# Refining a minibinder against a peptidase A2 domain

The target is the peptidase A2 domain-containing protein from Phellinidium pouzarii.

Target sequence: MRIPVQVKVYGQTVLSNALIDSGAEGKFIDSKFVTKHRIPVRKLVKPIPVHNVDGTPNQNGTITHYTLRPLLFGNKLTMAFLLVTSLGKEDIILGLPWLKQRNPLINWKEGTISIR

Starting minibinder: QFTLDELSAAGYSEEEALRLIARAFVEQLGPDKLRAMERLLGSEDGNIDAFADFFRENLDEFDGFEDVIRLAREDPEEFRRLFRRAFREVLEEQ

Backbone model:
Amino acid sequence: MRIPVQVKVYGQTVLSNALIDSGAEGKFIDSKFVTKHRIPVRKLVKPIPVHNVDGTPNQNGTITHYTLRPLLFGNKLTMAFLLVTSLGKEDIILGLPWLKQRNPLINWKEGTISIR
Amino acid sequence: QFTLDELSAAGYSEEEALRLIARAFVEQLGPDKLRAMERLLGSEDGNIDAFADFFRENLDEFDGFEDVIRLAREDPEEFRRLFRRAFREVLEEQ
Repeated sequence: MRIPVQVKVYGQTVLSNALIDSGAEGKFIDSKFVTKHRIPVRKLVKPIPVHNVDGTPNQNGTITHYTLRPLLFGNKLTMAFLLVTSLGKEDIILGLPWLKQRNPLINWKEGTISIR
Repeated sequence: QFTLDELSAAGYSEEEALRLIARAFVEQLGPDKLRAMERLLGSEDGNIDAFADFFRENLDEFDGFEDVIRLAREDPEEFRRLFRRAFREVLEEQ
């Protein structure tokens, strides 16, 4: 399931979509997407090893950078800690930690998600 | 609160985490709002209640916001130093 999201950067808005994936163990933003839109990033104090959603090692091996961005979902603005890594075709993946934090209302019949 | 917890798990102290949250908030402001916020914090009396109202009026919900407001009330000079630094850094990068 993908939901529309606006990423707030320097008074600007970057339009994107976030993949909601309960199988992902983190919240992630694609490195190419970050570079393209000049999204500010910071170096992690300690690098984080990650695996792909299928359990295989990520080709980068470890995550060394993050971004802390306000994200807008419809009219709901939330702060998100996003780990920078290569996501292939996705811009943003919101995994289990995000689902636990937001505990969104999911309508499986309609295929919709509501951020509370 | 969740943002503070995540930054702590990543190895940041509470002071560092609050600095990063303040920085992230300032980074999302446009130039006009940046200057307005800088003037608000630069007043001699430091109108923290006006600052908090400005935040609430310009944001629907902002994880970590209440921690920032708590800092502003508990240690106003640290709060001003934190945000003045954030404003300077962002303005220099633009």

All structures here are computer models, and every binding effect is predicted from them rather than measured.

## The first two helices and their partners

The first variant, p.Phe25Tyr, scores above the starting design and becomes the current lead. The starting binder has no reliable placement, whereas Tyr25, in helix 2, rests against target Met79. The added hydroxyl makes no evident hydrogen bond, so why it helps is unclear.

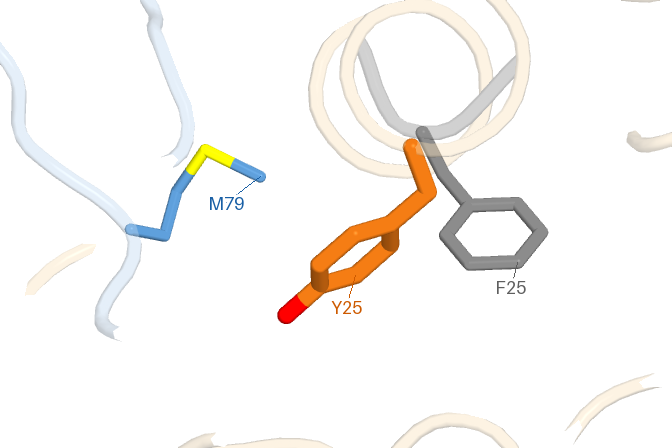
The p.Phe25Tyr site beside target Met79, with the old side chain gray, the new one orange and target residues blue. Throughout, dashed lines are the polar contacts of just the one model drawn; a bond that most other predictions lack is treated as absent in the text.

Next, p.Ser8Arg + p.Tyr12Phe + p.Leu20Glu is predicted to stabilize the complex and is carried forward. In helix 2, Leu20 merely lay against target Arg42; Glu20 forms a salt bridge with it and hydrogen-bonds to target Tyr66. Loop residue Phe12 loses the old hydroxyl's bond to Tyr66 but still packs against it and target Val45, while position 8 in helix 1 remains uninvolved. Charge pairing is a plausible, unisolated source of the gain.

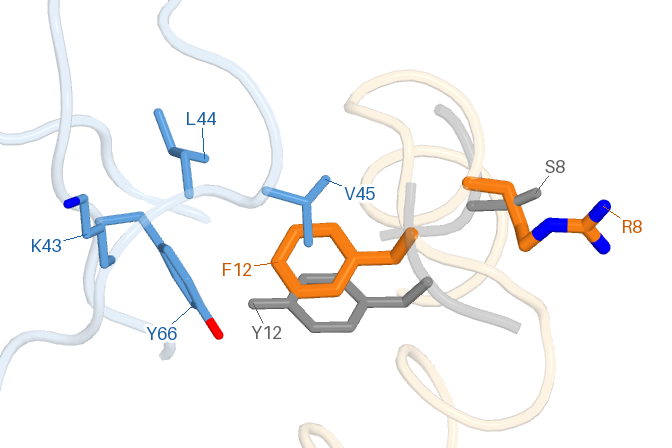
The p.Tyr12Phe and p.Ser8Arg sites, with target Leu44, Val45 and Tyr66.

The variant p.Glu6Tyr + p.Ala24Arg + p.Asp63Asn + p.Glu93Lys scores far below the current lead and is discarded. No dependable pose emerges. It removes three acids that paired with target bases: Glu6 in helix 1 with Lys27, loop residue Asp63 with Arg102, and Glu93 in helix 6 with Arg42. It also enlarges Ala24, which lay against target Leu68 and Met79. Any of these could contribute.

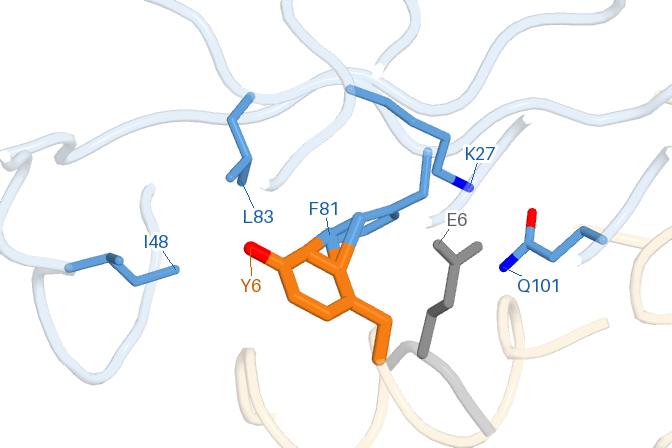
The p.Glu6Tyr site, with target Lys27, Phe81 and Gln101.

With p.Glu27Arg + p.Asp49Glu + p.Glu61Gln, the prediction is strong destabilization, so the current lead stays. The binder's placement becomes uncertain. Glu27 in helix 2 had packed against target Tyr10 and paired with target Arg69, which may repel an arginine. Asp49 in helix 4 had no consistent partner, and loop residue Glu61 only grazed target Leu77.

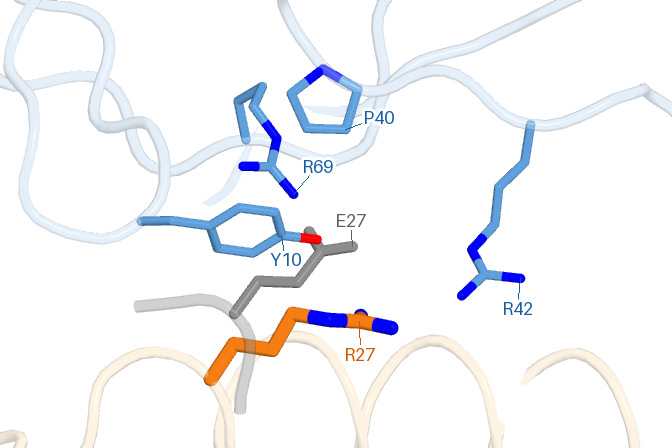
The p.Glu27Arg site, with target Tyr10, Arg42 and Arg69.

## The face around target Leu68, Met79 and Phe81

The combination p.Thr3Leu + p.Glu61Gln + p.Gly64Asn scores above the current lead and replaces it. In helix 1, Thr3 touched target Leu68; the greasier Leu3 spreads over target Met79, Ala80 and Phe81. Gly64 had no steady partner, but Asn64 meets target Thr78 and Met79 and hydrogen-bonds to the latter's backbone. Gln61 still just brushes target Leu77, while binder Asp63 gains a backbone-to-backbone bond with that residue. Better packing and a better-anchored loop may both help.

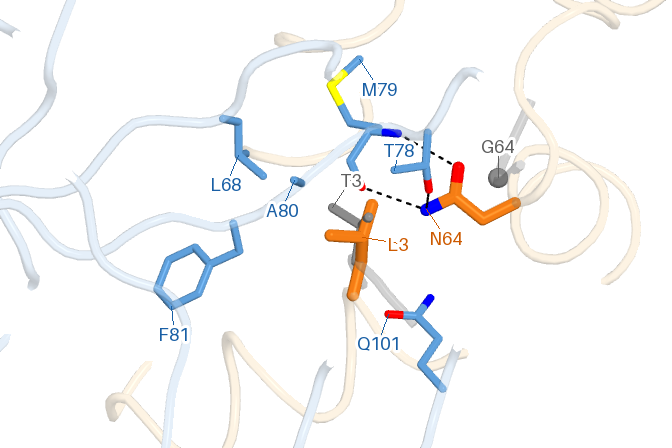
The p.Thr3Leu and p.Gly64Asn sites, with target Leu68, Thr78, Met79 and Phe81.

On its own, p.Gly11Leu is predicted to destabilize the complex greatly and is dropped. Gly11, in the loop after helix 1, skimmed target Val45; Leu11 skims target Leu68 in a different pose. Glycine permits backbone angles and close approaches that leucine does not, and the original arrangement may need them.

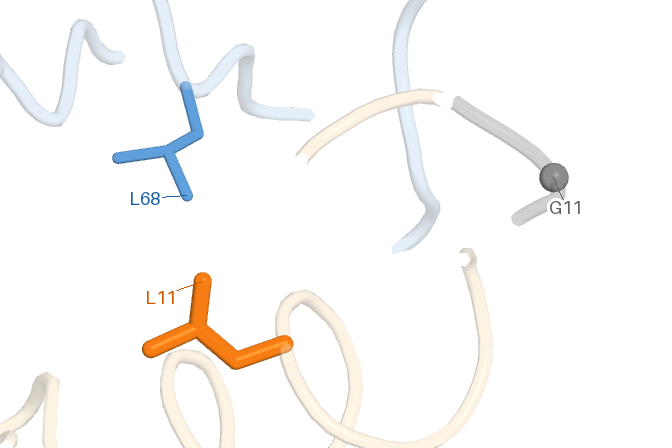
The p.Gly11Leu site near target Leu68, with the old binder superimposed on the new pose.

The variant p.Leu7Met + p.Ala24Arg + p.Gln28Tyr + p.Asp63Asn is predicted to stabilize the complex and becomes the current lead. Flexible Met7 in helix 1 keeps leucine's contact with target Phe81 and adds Leu68. In helix 2, Tyr28 covers target Pro70 and Leu77, where glutamine met Pro70 and Met79. Arg24 retains alanine's packing, despite sitting near the positive target Arg42 and Arg69. Asn63 trades a salt bridge to target Arg102 for hydrogen bonds, keeping its links to Leu77 and Thr78.

Arg24 and Asn63 also appeared in an earlier discarded variant. That shifts suspicion toward its mutations at positions 6 and 93, although the background has since changed.

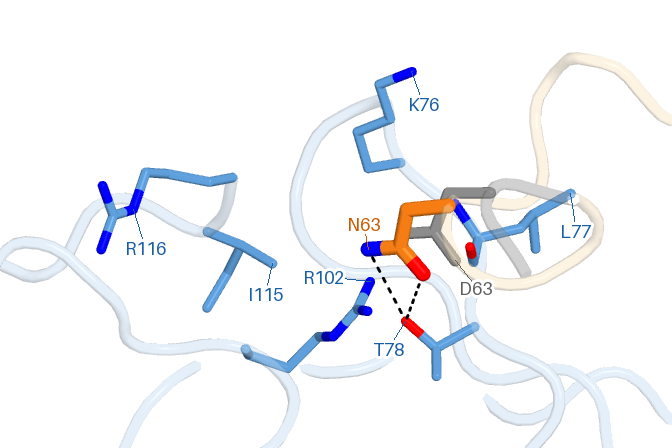
The p.Asp63Asn site, with target Leu77, Thr78 and Arg102.

For p.Leu3Val + p.Met7Ile + p.Gly11Met, the result falls far below the current lead, which is retained. The binder no longer docks convincingly. Leu3 and Met7 both covered target Leu68 and Phe81, and β-branched replacements may reach less well and suit a helix less. Losing Gly11, already costly alone, could also account for the result.

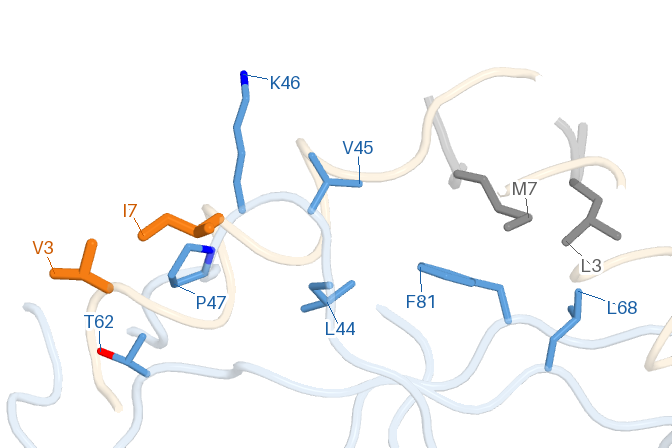
The p.Leu3Val and p.Met7Ile sites near target Leu68 and Phe81, with the variant superimposed on the earlier pose.

## The polar rim and the loop along target Leu77

The set p.Leu3Ile + p.Glu20Thr + p.Gln61Pro is predicted to destabilize the complex severely and is set aside. No trustworthy pose remains. Threonine cannot reproduce Glu20's salt bridge to target Arg42. Gln61 had by now formed a backbone bond with target Leu77, which proline, rigid and lacking an amide hydrogen, could disrupt. Ile3 also reshapes a side chain that covered target Leu68, Met79 and Phe81.

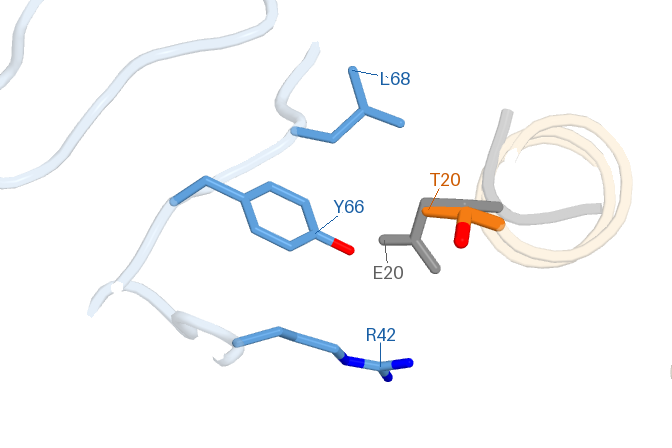
The p.Glu20Thr site, with target Arg42, Tyr66 and Leu68.

Introducing p.Leu3Lys + p.Glu6Gln + p.Met7Gln + p.Phe62Met gives a variant that scores far below the current lead and is not kept. Its docking is unresolved. Polar side chains replace two that covered the target's hydrophobic face, and Gln6 lacks the charge that paired with target Lys27. The loop also loses the Phe62 ring, which spanned target Pro70, Leu77, Thr78 and Met79.

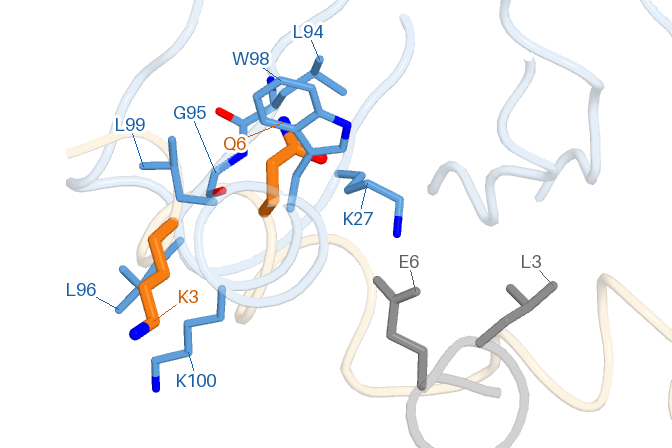
The p.Glu6Gln and p.Leu3Lys sites, with target Lys27, Trp98 and Lys100 and the variant superimposed on the earlier pose.

The variant p.Glu20Phe + p.Tyr25Phe + p.Asn63Ala is predicted to be much less stable in complex, leaving the current lead in place. The model cannot place it reliably. All three mutations remove polar groups: Glu20's link to target Arg42 and Tyr66, the Tyr25 hydroxyl that helped at the outset, and the Asn63 amide beside target Thr78 and Arg102. Their separate costs are unknown.

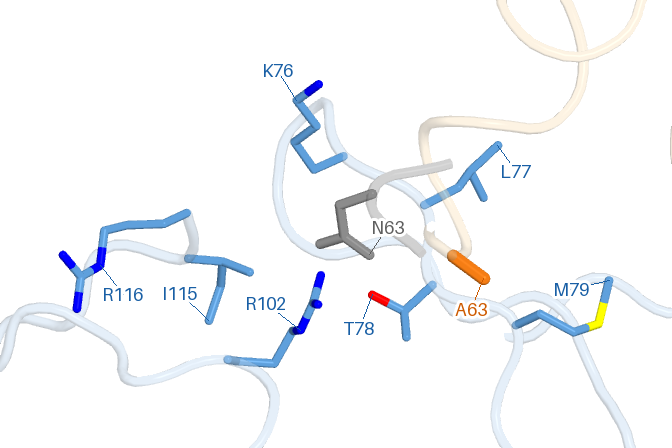
The p.Asn63Ala site near target Leu77, Thr78 and Arg102, with the variant superimposed on the earlier pose.

## Aromatic contacts and the edges of the site

Scoring below the current lead, p.Phe2Val + p.Phe12Met + p.Arg23Phe is rejected. Phe12 bridged target Val45, Tyr66 and Phe81, but Met12 reaches only Tyr66, suggesting that the broad ring fits better. Val2, near the binder's N-terminus, still meets target Gln101, and position 23 in helix 2 has no steady partner either way. Elsewhere, binder Glu20 loses its hydrogen bond to target Tyr66, and binder Glu93 its salt bridge to target Arg42.

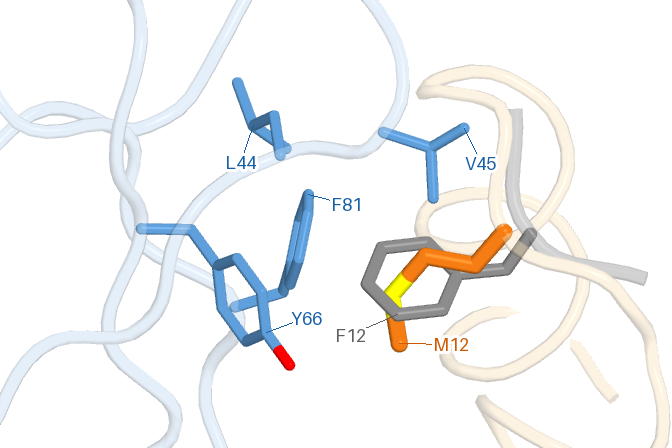
The p.Phe12Met site, with target Val45, Tyr66 and Phe81.

A large destabilization is predicted for p.Phe2His + p.Met7Arg + p.Tyr28Trp, so it goes no further. It yields no credible pose. Arg7 puts a charge where methionine covered target Leu68 and Phe81, and tryptophan may be too bulky for Tyr28's place against target Pro70 and Leu77. His2 alters the contact with target Gln101 as well.

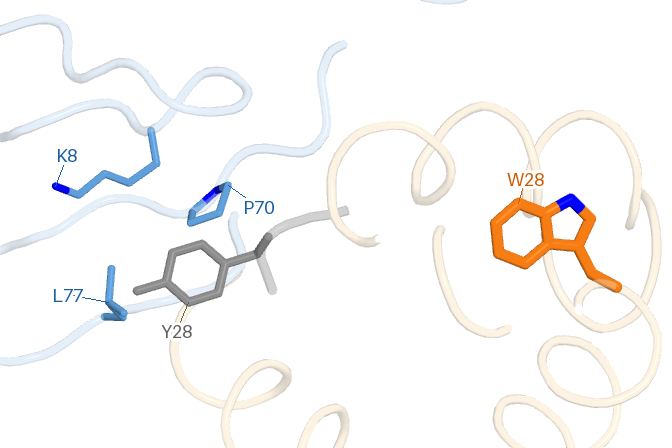
The p.Tyr28Trp site near target Lys8, Pro70 and Leu77, with the variant superimposed on the earlier pose.

The variant p.Phe12Leu + p.Gln61Tyr + p.Phe62Glu scores below the current lead and is not adopted. Leu12 keeps target Tyr66 and Phe81 but misses Val45. Glu62 gives up phenylalanine's broad packing for a salt bridge with target Arg102 and contact with Arg116. Tyr61 still touches target Leu77, but binder positions 61 and 63 both lose their backbone bonds to it. The new charge pair apparently cannot offset these losses.

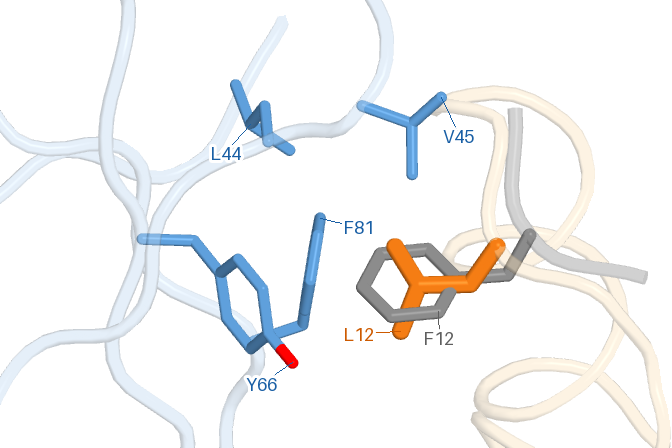
The p.Phe12Leu site, with target Val45, Tyr66 and Phe81.

With p.Phe2Gly + p.Ile48Ala + p.Phe65Leu, the complex is predicted to be stabilized, and this variant becomes the current lead. Gly2 hardly reaches target Gln101, against which Phe2 packed. Positions 48 and 65, in helices 4 and 5, make no steady target contact before or after. The contacts do not explain this gain.

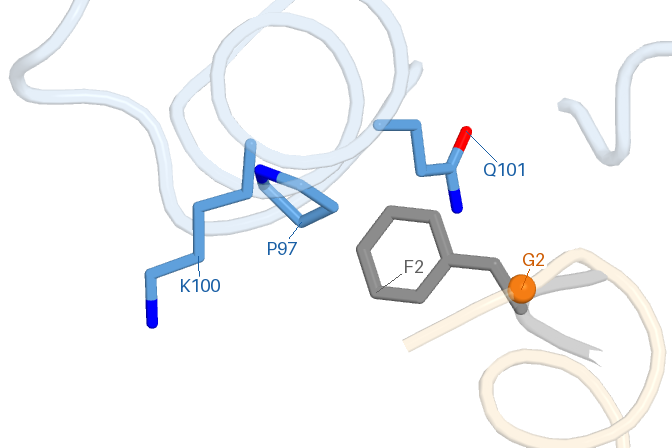
The p.Phe2Gly site, with target Pro97, Lys100 and Gln101.

The variant p.Arg24Ala + p.Glu27Arg + p.Asn63Asp scores below the current lead and is left behind. Ala24 removes a positive charge near the target's arginines while keeping its packing, and Asp63 regains the salt bridge to target Arg102 but loses hydrogen bonds to Arg102 and Arg116. Arg27 still touches target Tyr10, yet forfeits the Arg69 salt bridge and sits near target Arg42. Both variants carrying Arg27 fare poorly, consistent with repulsion, though neither isolates it.

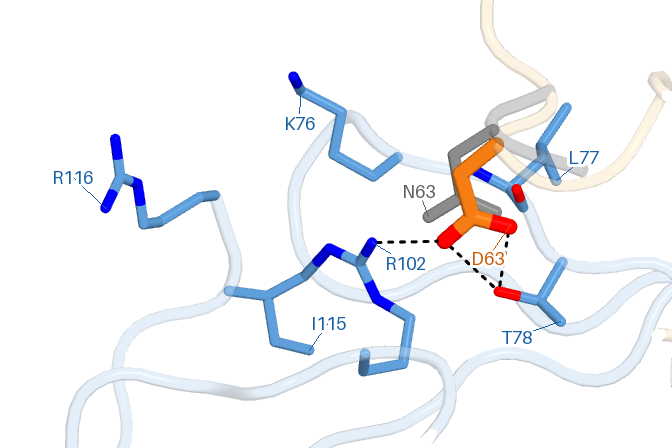
The p.Asn63Asp site, with target Leu77, Thr78, Arg102 and Arg116.

## The interface as a whole

The best design is the lead that incorporates p.Phe2Gly + p.Ile48Ala + p.Phe65Leu. It scores far above the starting design and has a confidently modelled interface.

Its sequence: QGLLDEMRAAGFSEEEALREIARRYVEYLGPDKLRAMERLLGSEDGNADAFADFFRENLDQFNNLEDVIRLAREDPEEFRRLFRRAFREVLEEQ

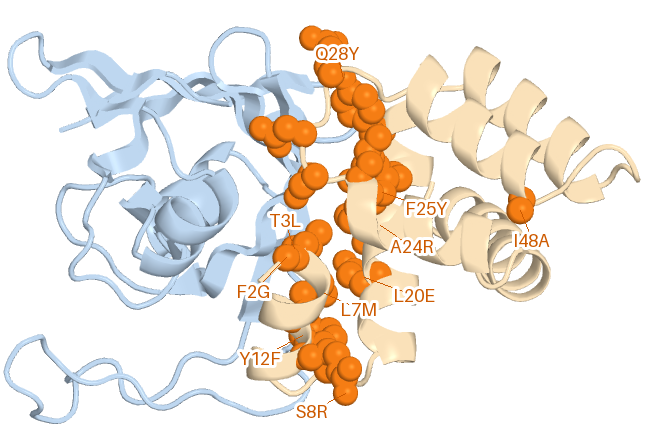
The final complex, with the target pale blue, the binder pale orange and side chains that differ from the start shown as orange spheres.

The predictions favor covering the target's Leu68, Met79 and Phe81 face with long hydrophobic side chains, here binder Leu3 and Met7. Aromatic binder residues extend that cover: Phe12 over target Val45, Tyr66 and Phe81, Tyr25 on Met79, and Tyr28 and Phe62 over Pro70 and Leu77.

Around this patch, the models favor acids facing the target's bases: binder Glu6 opposite Lys27, Glu20 and Glu93 opposite Arg42, and Glu27 opposite Arg69. Charge matching is not absolute, since binder Arg24 is tolerated and neutral Asn63 serves beside target Arg102. Binder residues 61 to 64 do best when hydrogen-bonded along target Leu77 to Met79, with amide side chains flanking Phe62.

The clearest predicted liability is replacing binder Gly11 with a bulky residue. Evidence from combined mutations also argues against polar or β-branched residues at positions 3 and 7, removing the rings at 12 and 62, proline at 61, and neutralizing or reversing the acids on the rim.